# Design review: a nanobody against a Listeria LXG domain-containing protein

Target sequence: MPRIEIGEVRYFVEQFLRESKRLRDAMRDYRKAVAKLLVDDEIKGEFVDSAKSYYETVHYPIVDTTIECLSEADRILKKYVQDFESQVDDAF

Starting nanobody: QVQLVESGGGLVQPRGSLRLSCAASGFTARNAIVSWYRQAPGKEREMVSTIVVRENVSNYSDSVKGRFTISRDNAKNTVYLHMNSLKPEDTAVYYCNAKYGNENPWGQGTQVTVSS

Computed backbone of the complex, before any changes:
Amino acid sequence: MPRIEIGEVRYFVEQFLRESKRLRDAMRDYRKAVAKLLVDDEIKGEFVDSAKSYYETVHYPIVDTTIECLSEADRILKKYVQDFESQVDDAF
Amino acid sequence: QVQLVESGGGLVQPRGSLRLSCAASGFTARNAIVSWYRQAPGKEREMVSTIVVRENVSNYSDSVKGRFTISRDNAKNTVYLHMNSLKPEDTAVYYCNAKYGNENPWGQGTQVTVSS
Repeated sequence: MPRIEIGEVRYFVEQFLRESKRLRDAMRDYRKAVAKLLVDDEIKGEFVDSAKSYYETVHYPIVDTTIECLSEADRILKKYVQDFESQVDDAF
Repeated sequence: QVQLVESGGGLVQPRGSLRLSCAASGFTARNAIVSWYRQAPGKEREMVSTIVVRENVSNYSDSVKGRFTISRDNAKNTVYLHMNSLKPEDTAVYYCNAKYGNENPWGQGTQVTVSS
């Protein structure tokens, strides 16, 4: 039966927080890149204009929600580790 | 009902400054792409500046770059065009436009006149 130690929990959470930040930063970079395309007046046409509006009103909220979910997951994991460490400290 | 209302136009001396406002109602401007256009008498309407409001990312026509600044105030649901170093060739009716899903409202326009 596997054994879980506080060091293994900390390592897992640290890796998650690092990857979560990396993904959130990449998503923000993606949003900025799309925004730069959307303000480019060399790209024109009714279909292109509709696609630009679609990305702003539909796609961006999905990206924003994903970033918010990752941020909340980070908060929950940090709290979990803090609570776990407090429980271990009390035992000693 | 989605609407845009421009304000802030007027008569100004060369090298003067004005701030135009584009107030949105019936939708959240933060979720829109907002553009300022202008139309001088006898000319076609031309883009002046565009902002993706959520990202605060903007672009400008070459004729206004360095003189005009587009900005947002999400709390007031409003986009601004700060016009500095105004020239007689900036004289036009200024319109704001928003792209918000399938909605594409235009404002009524505000007159800017630059003359000595």

The site on this LXG domain-containing protein is largely helical. The nanobody's CDR2 covers the target's Ala35, Leu38 and Val39 and forms salt bridges with its Arg31 and Asp64, while CDR3 reaches its Asp49. Residues are numbered sequentially along each chain, not by an antibody scheme.

All structures and binding outcomes here are computed; none is measured. Each mutant is compared with the parent sequence, meaning the best design so far, and its substitutions, always in the binder, are carried forward only where stated.

## 1. Gly101→Thr

Gly101→Thr is expected to leave binding about as it is. In CDR3, glycine only grazes the target's Ser53 and Thr57. Threonine rests against Thr57 and makes a backbone hydrogen bond to Ser53, but these additions bring no clear advantage.

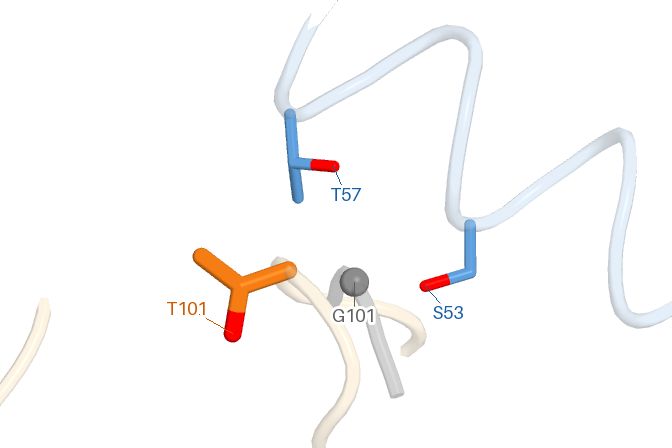
Gly101→Thr beside the target's Ser53 and Thr57, with the old side chain gray, the new one orange and target residues blue. The close-ups each come from a single predicted structure, whose polar contacts are dashed; some don't hold up in repeat predictions, and the text doesn't count them.

## 2. Arg54→Asn and Val57→Phe

This mutant, modelled with the target, is seemingly a weaker binder. In the parent's CDR2, Arg54 lies against the target's Tyr60 and pairs with its Asp64, while Val57 meets its Ala35 and Lys36. The mutant cannot be placed reliably, so either the lost charge or the added bulk could be responsible.

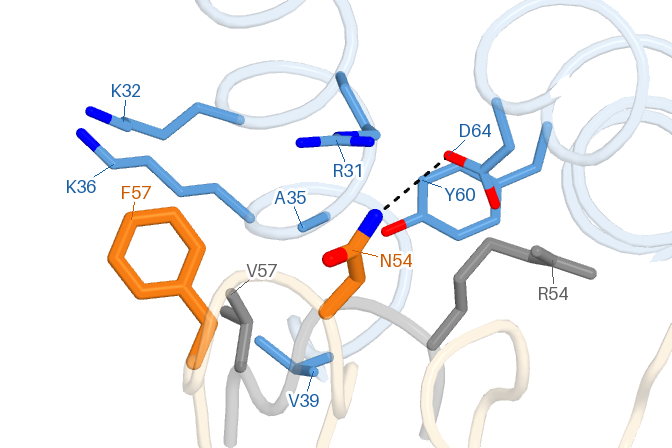
Arg54→Asn and Val57→Phe, with target residues including Ala35, Lys36, Tyr60 and Asp64.

## 3. Ile51→Leu and Ser58→Phe

With Ile51→Leu and Ser58→Phe, predicted binding is preserved. Both original CDR2 residues merely brush the target's Val39. Leu51 has no consistent contact and Phe58 stays marginal, which suggests that neither position carries much of the interface.

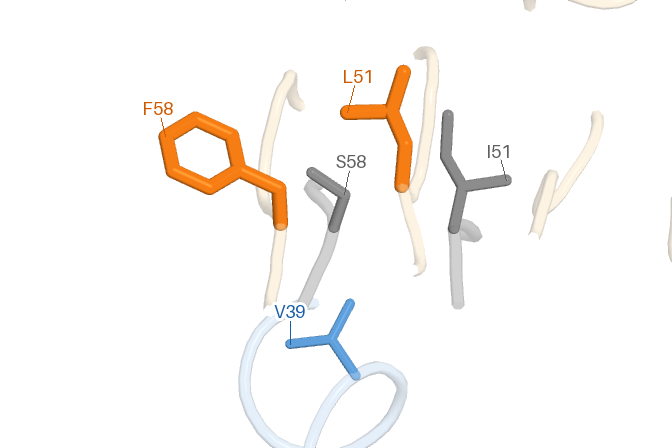
Ile51→Leu and Ser58→Phe near the target's Val39.

## 4. Arg30→Tyr

The computed verdict on Arg30→Tyr is that it is inconsequential. Neither side chain at this CDR1 position holds a contact with the target. The binder's Glu55 slips off the target's Tyr60, at no evident cost.

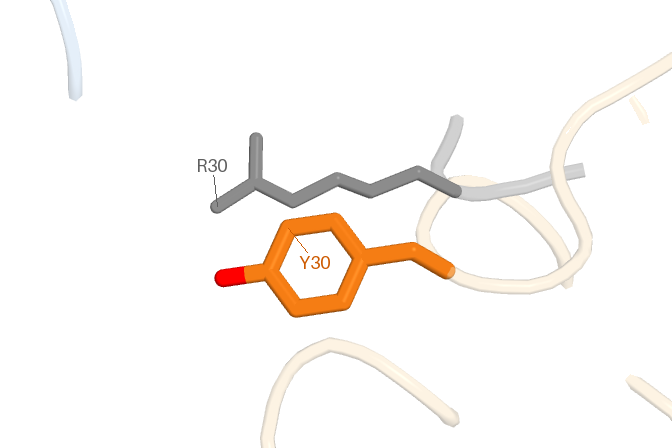
Arg30→Tyr, with no target residue close enough to draw.

## 5. Ser58→Ile

There is reason to expect that Ser58→Ile makes binding neither stronger nor weaker. Like serine, isoleucine only skims the target's Val39, so its hydrophobic surface probably has little to bury against. The binder's Glu55 again leaves the target's Tyr60.

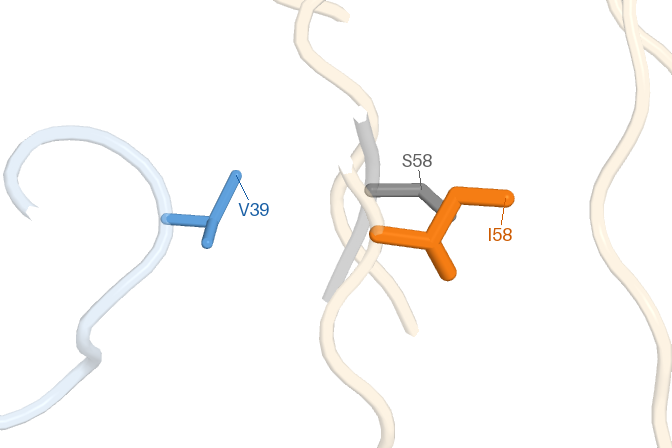
Ser58→Ile near the target's Val39.

## 6. Arg30→Phe

Under Arg30→Phe, predicted affinity hardly moves. Phenylalanine, like arginine and tyrosine, finds no lasting partner on the target. This position appears to lie outside the interface, where trading a charge for a ring matters little.

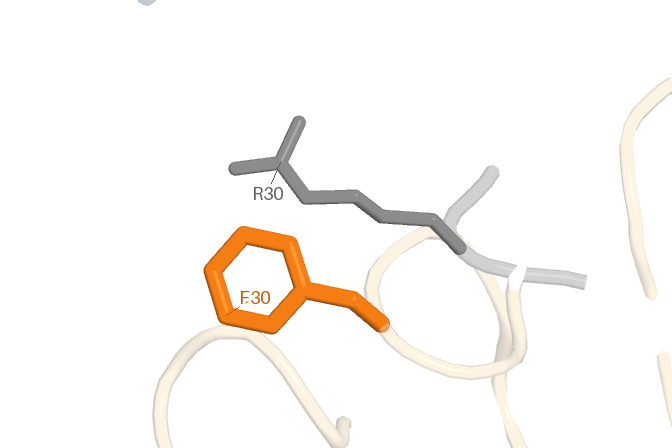
Arg30→Phe, with no target residue within drawing range.

## 7. Lys99→Tyr and Asn102→Gln

Together, these CDR3 substitutions are expected to improve binding, and the mutant becomes the parent sequence. Lys99 lies against the target's Asp49; Tyr99 hydrogen-bonds to it and also leans on the target's Lys52. Gln102 just reaches the target's Ser53 and Tyr54, where asparagine had no stable contact.

Elsewhere, the binder's Ile33 and Val52 trade the target's Glu56 and Leu38, respectively, for its Tyr55, and the binder's Val57 gains the target's Lys32. Tyrosine plausibly suits its spot, offering a hydroxyl to a carboxylate and a ring to a lysine's carbon chain, but neither substitution is tested alone.

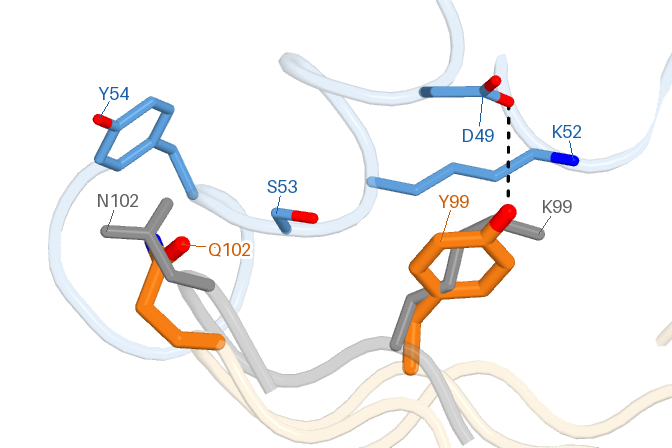
Lys99→Tyr and Asn102→Gln with the target's Asp49, Lys52, Ser53 and Tyr54.

## 8. Arg54→Met and Gly101→Thr

In the model, this mutant is seemingly a weaker binder. Methionine cannot reproduce arginine's salt bridge to the target's Asp64, and threonine adds bulk where glycine skirts the target's Ser53, Glu56 and Thr57. No dependable binding geometry emerges, leaving the share of each substitution unclear.

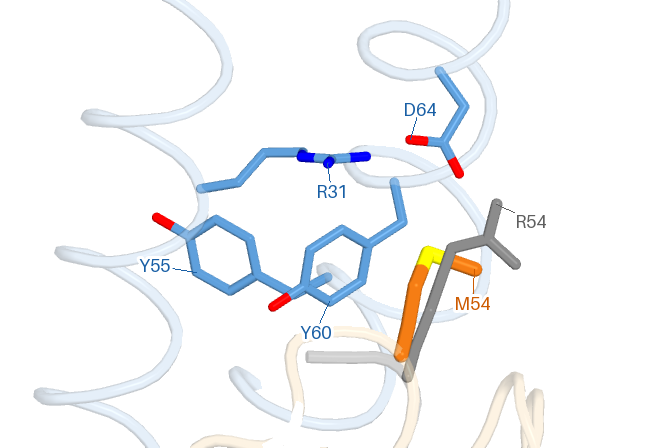
Arg54→Met with the target's Arg31, Tyr55, Tyr60 and Asp64.

## 9. Ser58→Asn and Tyr99→Leu

With Ser58→Asn and Tyr99→Leu, predicted binding is diminished. Position 58 remains peripheral to the target's Val39. Leu99 touches the target's Asp49 and Lys52 but cannot make tyrosine's hydrogen bond. The binder's Ile33 and Val52 lose the target's Tyr55, and the binder's Glu55 comes near the like-charged Asp64 of the target. Given the earlier tolerance at position 58, losing tyrosine is the likelier cause.

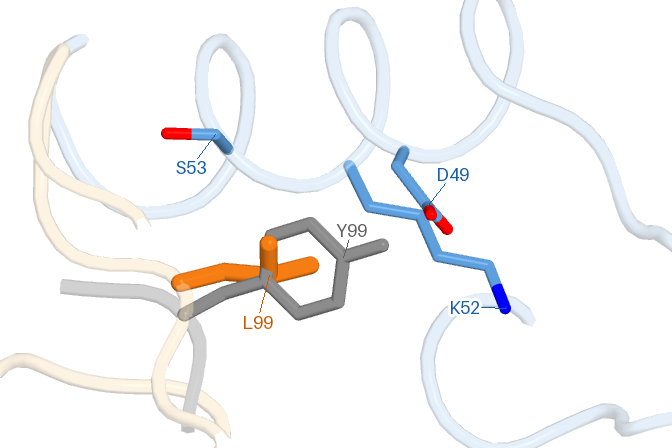
Tyr99→Leu with the target's Asp49, Lys52 and Ser53.

## 10. Asn31→Lys and Gly101→Thr

The computed verdict on this pair is detrimental. In CDR1, Asn31 grazes the target's Tyr55 and Glu56; lysine only brushes Glu56 and forms no salt bridge. Thr101 stays as marginal as glycine. Meanwhile the binder's Thr50, Val57 and Tyr100 lose the target's Val39, Lys32 and Glu56, respectively, suggesting a looser fit overall.

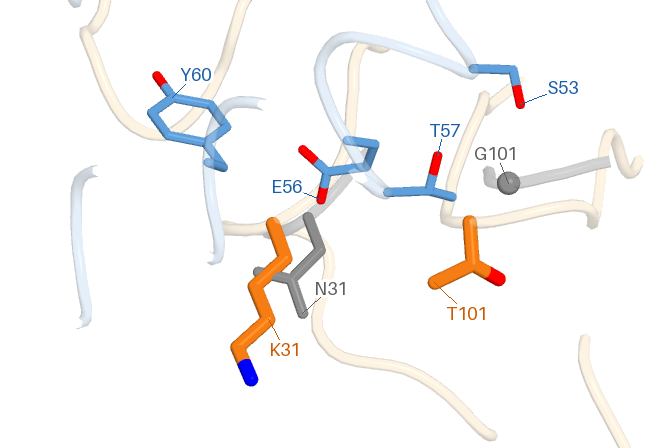
Asn31→Lys and Gly101→Thr with the target's Ser53, Glu56, Thr57 and Tyr60.

## 11. Ile33→Val and Glu55→Tyr

There is reason to expect that this pair makes binding weaker. In the parent, CDR1's Ile33 fits against the target's Leu38, Lys52 and Tyr55, while CDR2's Glu55 meets its Ala35 and forms a salt bridge with its Arg31. The mutant's placement is uncertain. Shortening a hydrophobic side chain and removing a complementary charge could each contribute.

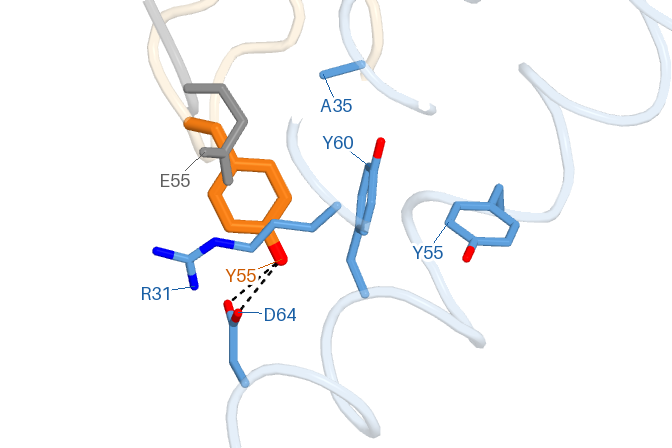
Glu55→Tyr in the binder, with target residues including Arg31, Ala35 and Tyr60.

## 12. Ile33→Leu and Val52→Thr

Under these substitutions, predicted affinity moves downward. Leu33 keeps the target's Leu38 but loses its Lys52 and Tyr55. In CDR2, Val52 touches the target's Ala35, Val39 and Tyr55, whereas Thr52 retains only Ala35. Threonine puts a hydroxyl on a nonpolar patch and leucine shifts the side chain's branch point; either may spoil the fit.

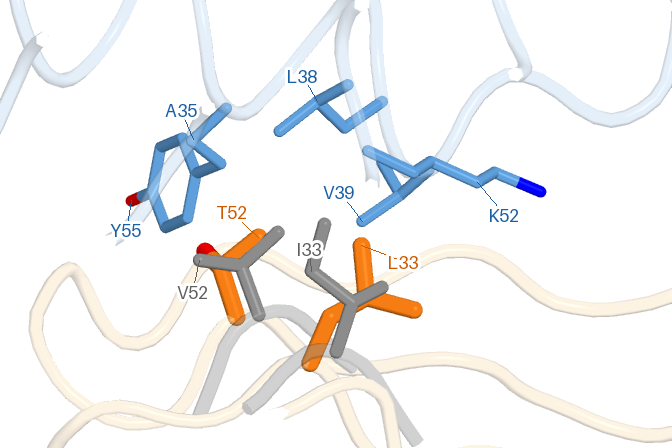
Ile33→Leu and Val52→Thr with the target's Ala35, Leu38, Val39, Lys52 and Tyr55.

## 13. Arg54→Met

Arg54→Met alone is expected to weaken binding. Methionine still lies against the target's Tyr60, but the salt bridge to its Asp64 disappears. Some contacts elsewhere are lost, including the binder's Ile33 with the target's Tyr55, and a new backbone hydrogen bond from the binder's Gly101 to the target's Ser53 does not compensate. Arginine's charge appears to matter, consistent with both earlier mutants lacking it.

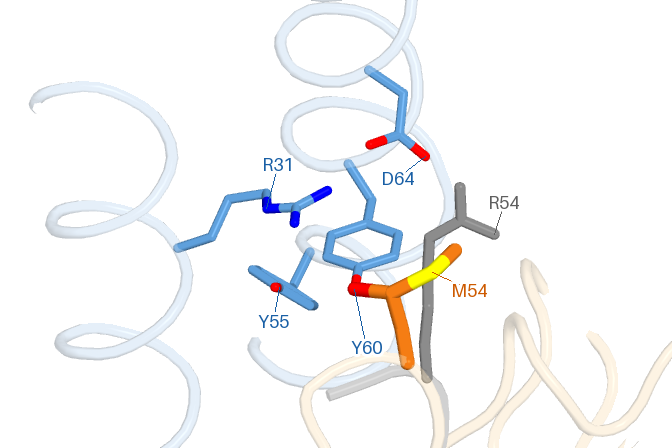
Arg54→Met with the target's Arg31, Tyr55, Tyr60 and Asp64.

## 14. Gly101→Asn

The modelled Gly101→Asn mutant is seemingly a weaker binder. Asn101 makes a backbone hydrogen bond to the target's Glu56, which glycine only grazes. However, the binder's Ile33 and Val52 lose the target's Tyr55, and the binder's Tyr100 loses Glu56. The new bond may come at the price of displacing neighboring contacts.

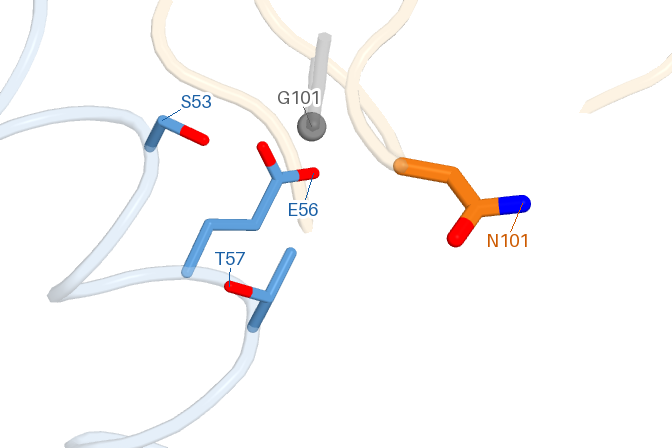
Gly101→Asn with the target's Ser53, Glu56 and Thr57.

## 15. Thr50→Trp and Tyr99→Gln

With Thr50→Trp and Tyr99→Gln, predicted binding is greatly diminished. In the parent, CDR2's Thr50 sits against the target's Val39, and Tyr99 engages its Asp49 and Lys52. The model finds no convincing arrangement for the mutant. Tryptophan may be too large for threonine's space, and glutamine lacks the aromatic ring, but their effects cannot be separated.

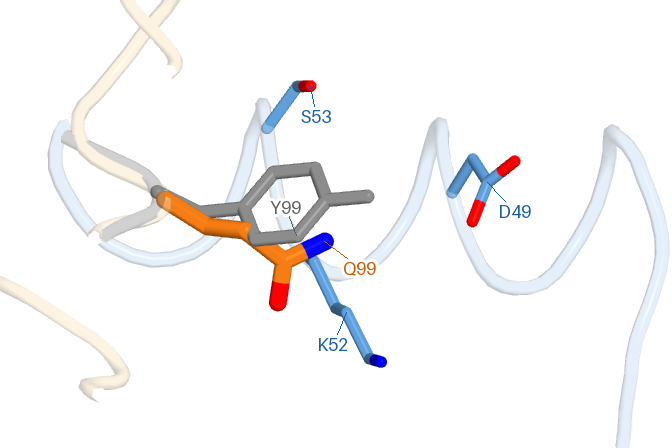
Tyr99→Gln, laid onto the parent's pose, with the target's Asp49, Lys52 and Ser53.

## 16. Gly101→Thr

On the present parent sequence, the computed verdict on Gly101→Thr is detrimental. Threonine meets the target's Thr57 without the hydrogen bond to Ser53 seen in the first mutant. The binder's Ile33 loses the target's Tyr55, its Val57 loses the target's Lys32, and its Val52 trades the target's Val39 for Leu38.

The same substitution was neutral in the starting design. With Tyr99 and Gln102 present, CDR3 may depend more on glycine's small size or backbone freedom, which would also explain the asparagine result.

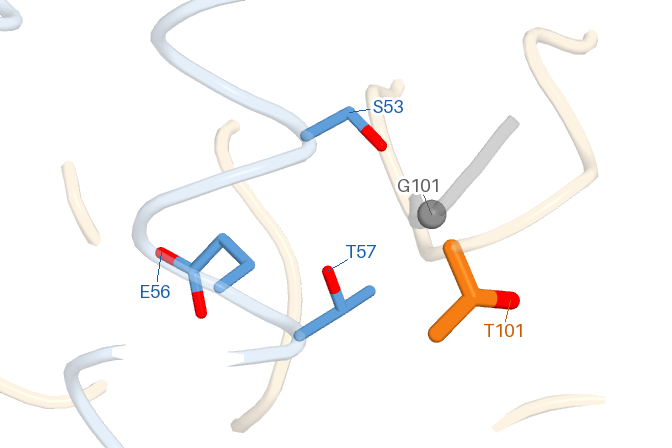
Gly101→Thr with the target's Ser53, Glu56 and Thr57.

## 17. Val52→Ile

There is reason to expect that Val52→Ile makes binding much stronger, and this mutant becomes the parent sequence. Isoleucine touches the same target residues as valine: Ala35, Val39 and Tyr55. Its extra carbon probably fills this hydrophobic patch more completely while preserving the branching near the backbone.

The surrounding interface also shifts. The binder's Ile33 leaves the target's Leu38 and Tyr55 for its loop residue Phe47, and the binder's framework Met47 moves from the target's Asp41 to Glu42 and Ile43. These new contacts may contribute to the gain.

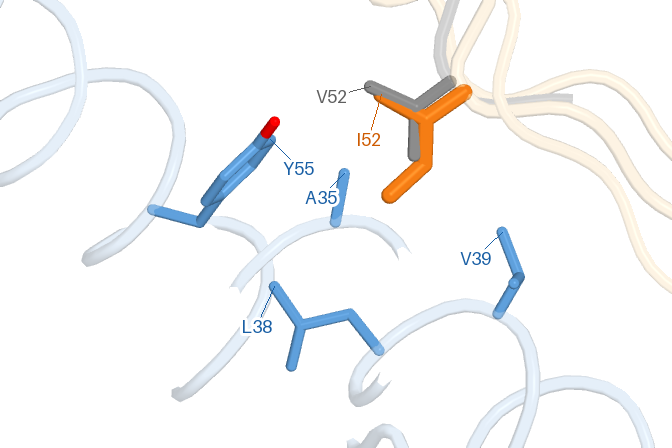
Val52→Ile with the target's Ala35, Leu38, Val39 and Tyr55.

## 18. Asn59→Lys

Under Asn59→Lys, predicted affinity moves sharply downward. In CDR2, asparagine lies against the target's Val39 and Ile43. Lysine keeps both and adds a salt bridge to the target's Asp40, so the contacts do not explain the loss. Placing a charge beside nonpolar residues may cost more than the ion pair returns.

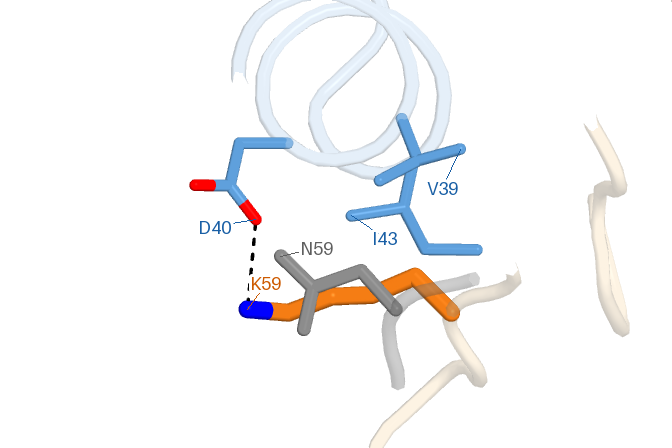
Asn59→Lys with the target's Val39, Asp40 and Ile43.

## The resulting design

The best design is mutant 17, carrying Val52→Ile, Lys99→Tyr and Asn102→Gln. It is predicted to bind far better than the starting nanobody, with moderate confidence in the modelled interface.

Final sequence: QVQLVESGGGLVQPRGSLRLSCAASGFTARNAIVSWYRQAPGKEREMVSTIIVRENVSNYSDSVKGRFTISRDNAKNTVYLHMNSLKPEDTAVYYCNAYYGQENPWGQGTQVTVSS

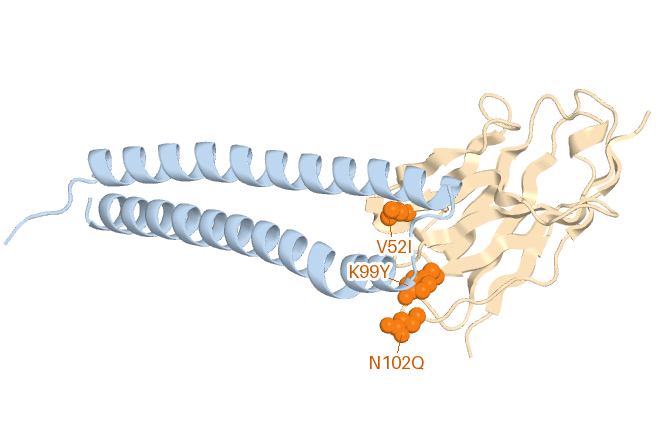
The final complex, with the target pale blue, the binder pale orange and the side chains that differ from the start as orange spheres.

## What the predictions favor

The target favors close hydrophobic packing flanked by matched charges. Isoleucine at binder position 52, against the target's Ala35, Val39 and Tyr55, gives the clearest predicted gain. The binder's Ile33, Met47, Thr50, Val57 and Asn59 extend that contact across the target's Val39, Ile43 and Phe47.

Binder position 54 favors arginine opposite the target's Asp64. Glu55 complements the target's Arg31, though it is never replaced alone. In CDR3, the predictions favor Tyr99, introduced together with Gln102, and glycine at 101. In the final model Tyr99 rests on the target's Lys52 without its earlier hydrogen bond, while the backbone of Gly101 bonds to the target's Glu56.

The predictions argue against lysine at binder position 59, removing the charge at 54, and threonine or asparagine at 101 in this CDR3. Large aromatics at 50 or 57 and a polar residue at 52 are suspect, although tested only in pairs. Positions 30 and 58 offer little to gain, and an added hydrogen bond or salt bridge does not by itself signal better predicted binding.